Side-chain requirements of a nanobody against a bacterial thermonuclease family protein

The chosen site on this bacterial thermonuclease family protein posed a problem of mixed chemistry. Its helices and loops set glutamates and exposed backbone beside proline, leucine and isoleucine, so a binder had to cover nonpolar patches while accommodating charged and polar neighbours.

The target sequence was: MSSTAPSNSENDLYTYKAKITSVYDGDTVTANVDLGFKTWAHGEKIRLYRINTPEVRGVERPQGLISRDWLREKLMDKEVLIRTVRDKKGKYGRYLAEIFLDGVNINEQLVEEGLAEYKEY

The starting binder, a 119-residue nanobody, was: QVKLEESGGGLVQAGRSLRLSCAASEHVSSNYFMGWFRQAPGKERESVAVINLNGGSTSYADSVKGRFTISRDNAKKTLYLQMNSLKPEDTAVYYCAAFGVYLRGGTSWGQGTQVTVSS

Structure prediction before any mutation:
């Protein structure tokens, strides 16, 4: 690699403990994020990175509810690790992140379960 | 591509029951959903019930919850829709479908079976 700093590098990835407090759909949750030093970011909206799930409204609603309810069963009120991308909110006020429960990448598990698709580059 | 064939439709009085069947020509992958959809004259096709083939989770339209049950046989080649307490507003052509995460152009559709519920 050249001596220049990489764009969109691993330096944008941050890992935090968090507690999931709500699940809106199969790829969007709200969490209380432990920043350390007895400091929390409460009510942070997290968008699951690199995947899409069906919408919970309109014609996709039945499939969307299945993905959402699976994610709720899996994550509601659980302590997780979140690994954010760029450690910044996107244009919709959400962090992009991967969620790990007991060492398992939940973004990946949703796809393996047939409940989400990867977003392609 | 899997072929889907519905049966079990007919004319039935309100309050009675029908059971729809959907025979698949081959095993549908566990990474797929299957479901029942319906279309009444002059209306858009709507989802009635879906089942995720991985784990068996189901979802129902609000208008049919508690009355309709989607299920599969153990050989995983036949999908059923048990329709209890039928109402005139359930009158429609019912379609079976197999699809990935999303309902799109690659969806396998049956030809439909008519259900008519008389008052």
């Amino acid at each position: 690699m050249s001596s220049t700093a990489p764009s969109n590098s691993e330096n944008d990835l941050y890992t935090y403990k968090a507690k999931i407090t709500s699940v809106y759909d199969g790829d969007t949750v709200t969490a209380n994020v432990d920043l350390g030093f007895k400091t929390w970011a409460h009510g942070e909206k997290i968008r699951l990175y690199r995947i899409n799930t069906p919408e919970v409204r309109g014609v996709e609603r039945p499939q969307g509810l299945i993905s959402r309810d699976w994610l709720r069963e899996k994550l509601m009120d659980k302590e997780v690790l979140i690994r954010t991308v760029r450690d910044k909110k996107g244009k919709y006020g959400r962090y992009l992140a991967e969620i790990f429960l007991d060492g398992v990448n939940i973004n990946e598990q949703l796809v393996e379960e047939g409940l989400a698709e990867y977003k392609e580059y | 591509q899997v072929k889907l064939e519905e049966s079990g439709g007919g004319l039935v009085q309100a309050g009675r029951s029908l059971r729809l069947s959907c025979a698949a020509s081959e095993h549908v992958s566990s990474n797929y959903f299957m479901g029942w959809f319906r279309q009444a004259p002059g209306k858009e096709r709507e989802s009635v019930a879906v089942i995720n083939l991985n784990g068996g989770s189901t979802s129902y339209a609000d208008s049919v919850k508690g009355r309709f049950t989607i299920s599969r046989d153990n050989a995983k080649k036949t999908l059923y829709l048990q329709m209890n307490s039928l109402k005139p507003e359930d009158t429609a052509v019912y379609y079976c479908a197999a699809f990935g995460v999303y309902l799109r152009g690659g969806t396998s559709w049956g030809q439909g079976t008519q259900v008519t519920v008389s008052s």

Residues were numbered sequentially along each chain, without an antibody numbering scheme. All structures and effects were computed, and none was confirmed by experiment. In each round a script made one mutation in the baseline, the best design up to that point.

The first round introduced Y32D in CDR1, where the tyrosine had no steady contact with the target. The mutation was predicted to weaken binding greatly and was discarded. The variant could not be placed on the target with confidence, a result the contacts did not explain.

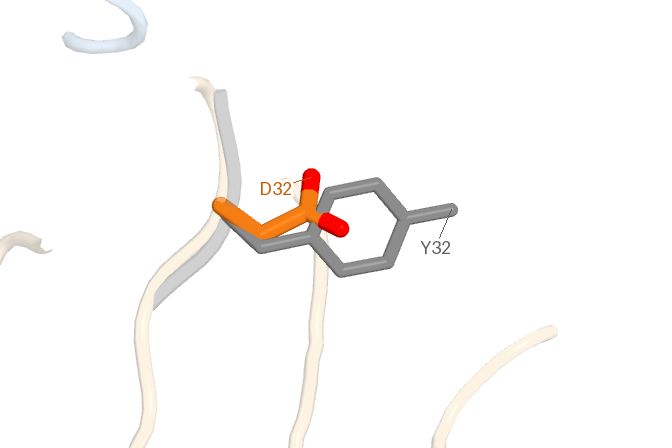
Y32D laid onto the earlier pose, with the old side chain gray and the new one orange; target residues, blue in the close-ups, are too distant to appear here. Throughout, dashed lines are the polar contacts of just the one model drawn; the discussion ignores those that don't recur across predictions.

R104L next replaced a CDR3 arginine that formed a salt bridge with target E117. Predicted binding weakened, and the arginine stayed. No reliable pose emerged, possibly because a purely nonpolar side chain was a poor neighbour for the exposed carboxylate.

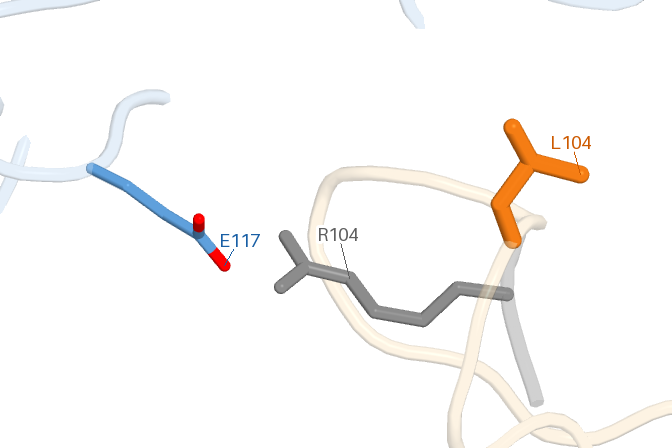
R104L beside target E117.

In round three, Y102F removed the hydroxyl from a CDR3 tyrosine that lay against target N52, T53, P54, E60 and E117 and hydrogen-bonded to the T53 backbone. This was predicted to strengthen binding, and the variant became the baseline. Phenylalanine kept the same packing without the hydrogen bond. The hydroxyl may have cost more to strip of water than its bond repaid.

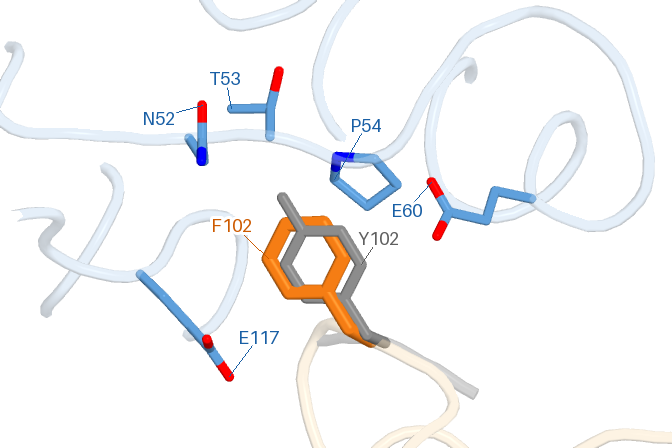
Y102F among target N52, T53, P54, E60 and E117.

R104Y returned to the arginine paired with target E117. Predicted binding was essentially unchanged, so the baseline stood. Tyrosine hydrogen-bonded to the same glutamate, suggesting that a neutral polar group could stand in for the positive charge.

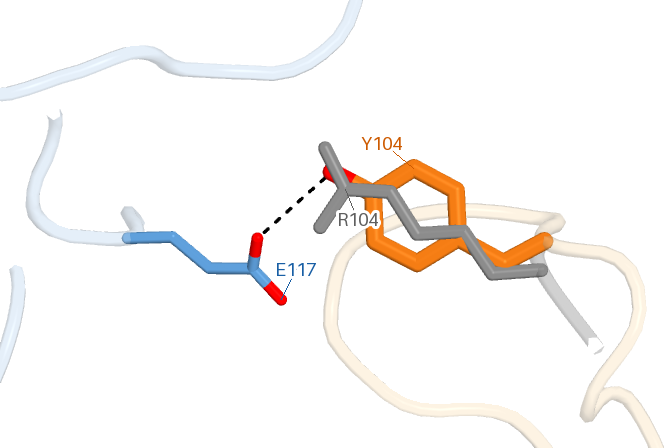
R104Y beside target E117.

S59M altered a CDR2 serine that hydrogen-bonded to the backbone of target P62 and rested against P62 and I66. The mutation had little effect on predicted binding and was not kept. Methionine gave up the hydrogen bond but extended the packing to target L65. Elsewhere, binder N54 and L103 gained contacts while F102 lost target E60, so gains and losses may have cancelled.

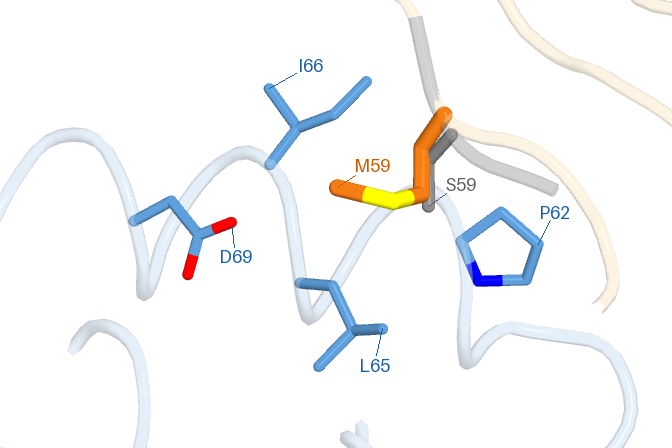
S59M with target P62, L65, I66 and D69.

N54Q lengthened a CDR2 asparagine that hydrogen-bonded to both the backbone and the side chain of target E113. Binding was predicted to stay about the same, and asparagine was retained. Glutamine simply packed against E113, which implied that those hydrogen bonds offered little net advantage over plain contact.

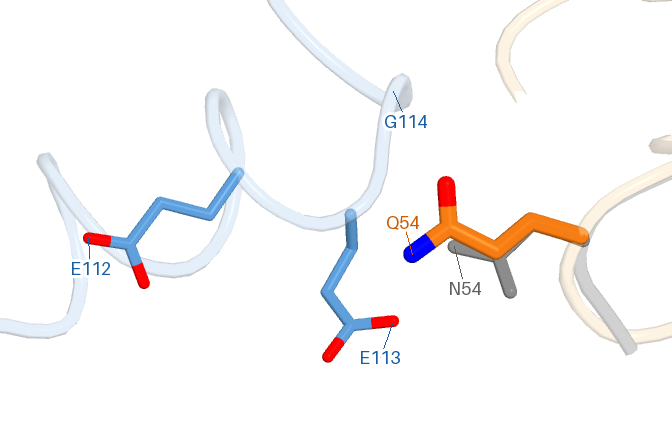
N54Q near target E112, E113 and G114.

Round seven made V50T in CDR2, where the valine sat against target P62 and Q63. A large weakening of binding was predicted, and the mutation was dropped. The variant had no dependable pose. Since threonine is close to valine in shape, the likely cause was a hydroxyl placed where the proline ring favored a nonpolar partner.

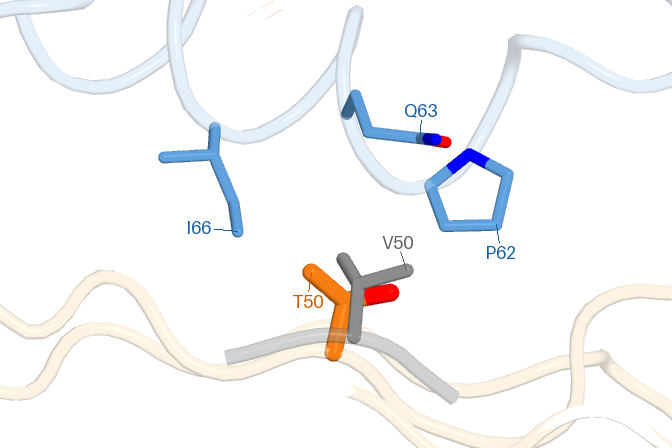
V50T with target P62, Q63 and I66.

V50L put a larger hydrocarbon at the same contact with target P62 and Q63. It was predicted to weaken binding, though less severely than threonine, and valine remained. Leucine still reached both residues, so the contacts alone did not account for the loss. Its extra length and different branching may have fitted the space less well.

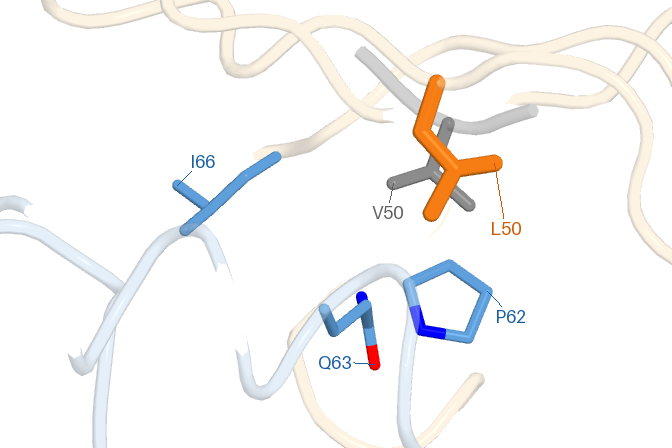
V50L with target P62, Q63 and I66.

F102V exchanged the CDR3 ring that covered target N52, T53, P54, E60 and E117 for a small branched side chain. The prediction was weaker binding, and the baseline was left as it was. Valine touched only E117, apparently being too short to fill the site. New contacts from binder N54 to target E112 and E113 did not make up the difference.

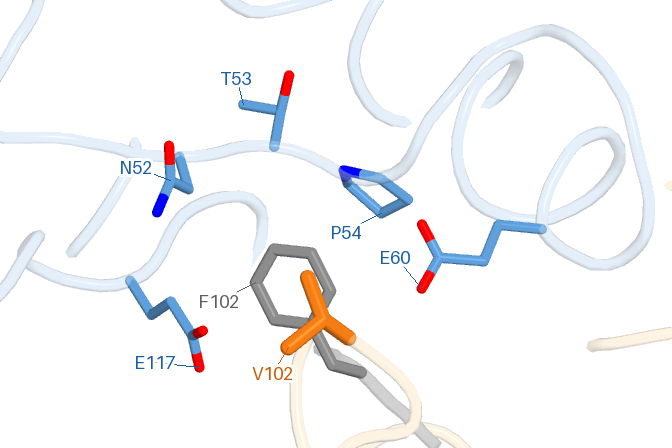
F102V among target N52, T53, P54, E60 and E117.

In round ten, V50K placed a lysine where valine met target P62 and Q63. Predicted binding fell sharply, and the variant was set aside. Its position on the target was uncertain. Lysine is both long and charged, so it probably combined the drawbacks of leucine and threonine.

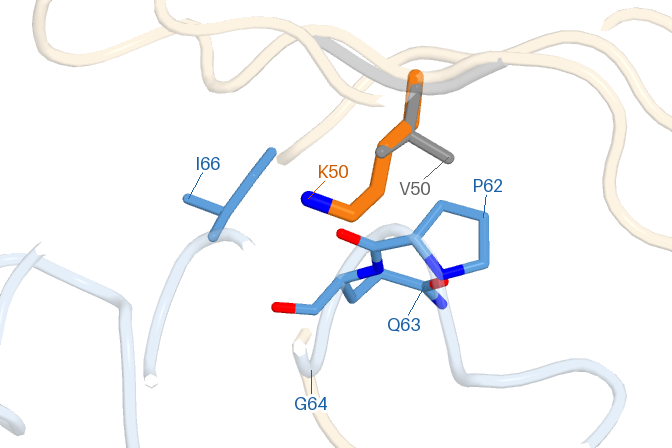
V50K laid onto the earlier pose, with target P62, Q63, G64 and I66.

V101H changed a CDR3 valine nestled against target P54, G114, L115, A116 and E117. This mutation was predicted to weaken binding substantially and was rejected. Histidine hydrogen-bonded to E117 but lost the valine's packing, and the binder shifted. Binder S59 left target P62, while F102 lost E60 and picked up L115 and A116. The larger, polar ring seemed not to fit the valine's niche.

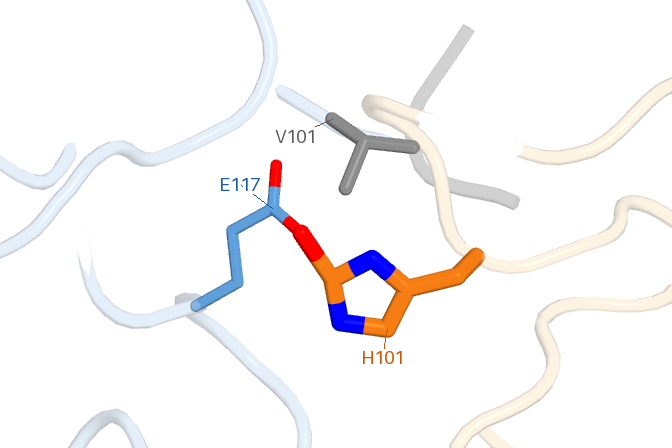
V101H beside target E117, with the old binder laid onto the new pose.

L103E put a carboxylate in place of a CDR3 leucine that only grazed target V59 and Q63. Weaker binding was predicted, so leucine stayed. Glutamate kept a faint contact with Q63 alone. Such slight contacts explained little, although added negative charge may have been unfavorable at a site rich in glutamates.

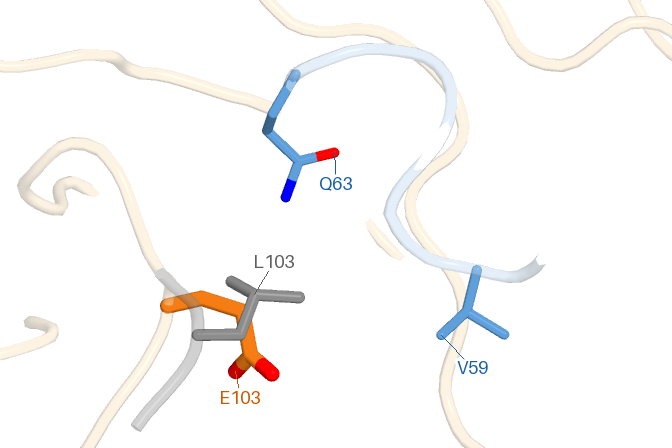
L103E near target V59 and Q63.

F102I revisited the phenylalanine lying across target N52, T53, P54, E60 and E117. Predicted binding hardly moved, and the ring was retained. Isoleucine reached all of these but E60, while binder N54 and L103 gained contacts and F33 and V101 lost some. Taken with valine and tyrosine, this suggested that the position called for sufficient nonpolar bulk, which did not have to be aromatic.

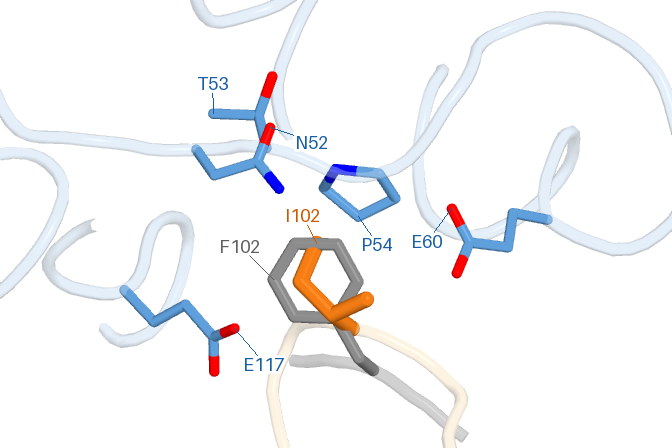
F102I among target N52, T53, P54, E60 and E117.

N52D mutated the binder's own N52, in CDR2, which lightly brushed target I66, E113 and L115. It was predicted to weaken binding and went no further. Aspartate stayed loosely near I66 and L115 but no longer touched E113, and binder F102 lost target E60. Repulsion from E113 was a plausible cause, since the mutation added charge with little change in shape.

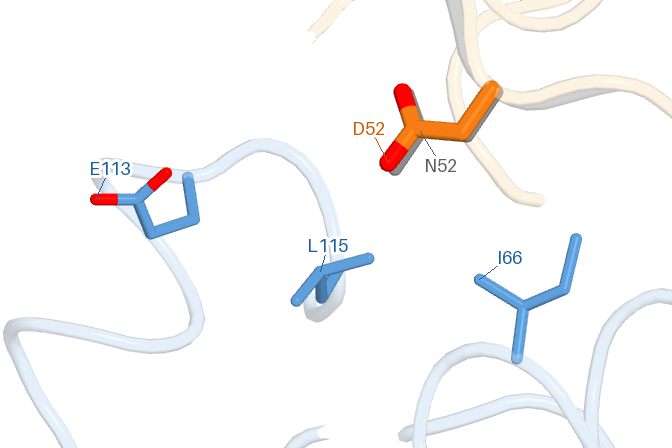
Binder N52D near target I66, E113 and L115.

Round fifteen made R104H, again replacing the salt-bridge partner of target E117. No appreciable change in binding was predicted, and arginine remained. Histidine made no steady contact with the target, so the salt bridge appeared dispensable. The earlier loss with leucine was more likely due to its nonpolar character or to an effect on the loop.

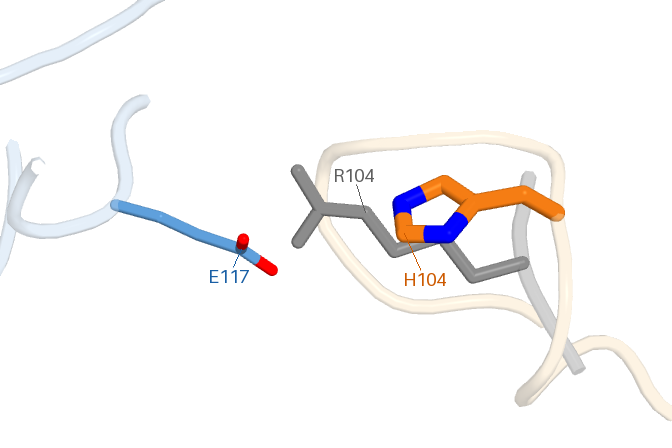
R104H near target E117.

T58A trimmed a CDR2 threonine that had only a glancing contact with target I66. The mutation left predicted binding much as it was and was not adopted. Alanine brushed I66 in the same way, suggesting that the threonine's hydroxyl and methyl contributed little.

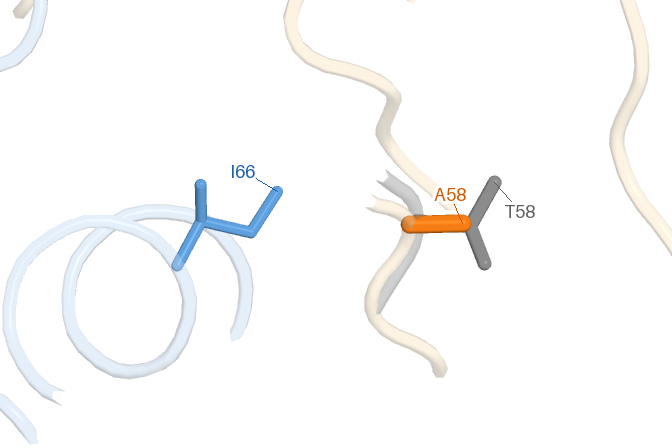
T58A near target I66.

Y32D was then made again, this time in the baseline carrying Y102F, where the CDR1 tyrosine still lacked a steady target contact. Here it was predicted to strengthen binding, and it entered the baseline. Aspartate packed against target G114, binder N52 gained a hydrogen bond to the G114 backbone, and binder N54 packed against E113. The smaller residue may have let the binder settle closer to this loop. The contacts did not explain why a difference of one hydroxyl at position 102 reversed the first round's outcome, so the gain warranted caution.

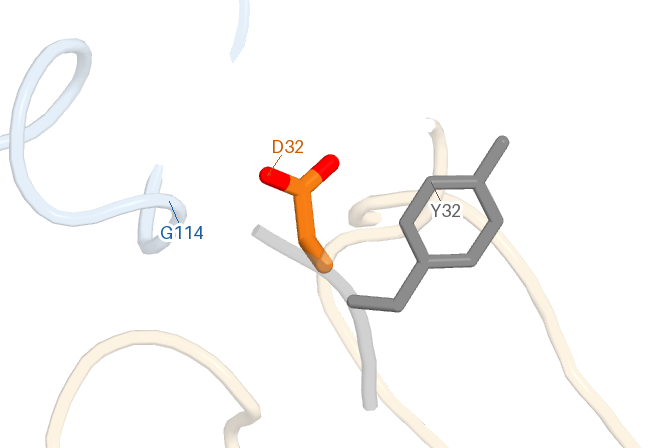
Y32D beside target G114.

G55I added a side chain at a CDR2 glycine that had no steady contact with the target. Stronger binding was predicted, and the mutation was carried forward. Isoleucine lay against target W70, E113 and L115, while binder S57 gained contact with I66 and V101 with G114. The gain probably came from covering the nonpolar surface of the tryptophan and leucine, which glycine had left unused.

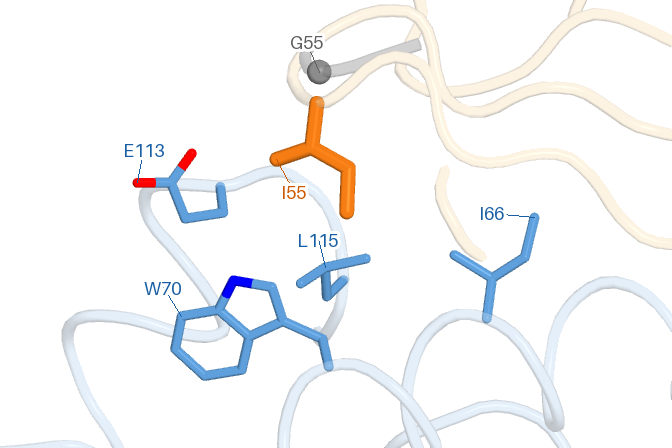
G55I with target I66, W70, E113 and L115.

The best design overall combined Y32D, G55I and Y102F. It was predicted to bind far more strongly than the starting nanobody, with a confidently modelled interface.

Its sequence was: QVKLEESGGGLVQAGRSLRLSCAASEHVSSNDFMGWFRQAPGKERESVAVINLNIGSTSYADSVKGRFTISRDNAKKTLYLQMNSLKPEDTAVYYCAAFGVFLRGGTSWGQGTQVTVSS

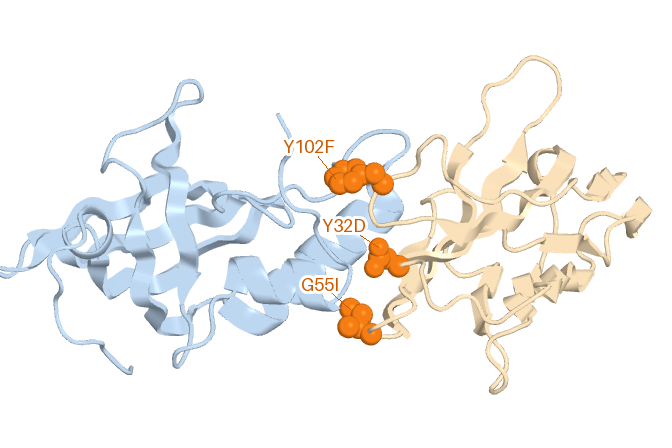
The whole final complex, with the target pale blue, the binder pale orange and the side chains of Y32D, G55I and Y102F as orange spheres.

Taken together, the predictions favored nonpolar side chains of well-matched size at the main contacts. Valine suited binder position 50, against target P62 and Q63, and position 101, against P54 and the G114 to E117 loop. Position 102 favored phenylalanine, or about equally isoleucine, over the target's N52 to P54 stretch, and isoleucine at 55 extended the interface to W70 and L115. Binder F33 and F99 also packed against target Q63 but were never varied.

The polar contacts were more forgiving in the predictions. Position 104 accepted arginine, tyrosine or histidine near target E117, and positions 54, 58 and 59 each tolerated the substitution tried. Aspartate at 32 was favored only once F102 was present. The changes to avoid were a polar or larger residue at 50, histidine at 101, a side chain as small as valine at 102, leucine at 104, and negative charge at binder positions 52 and 103.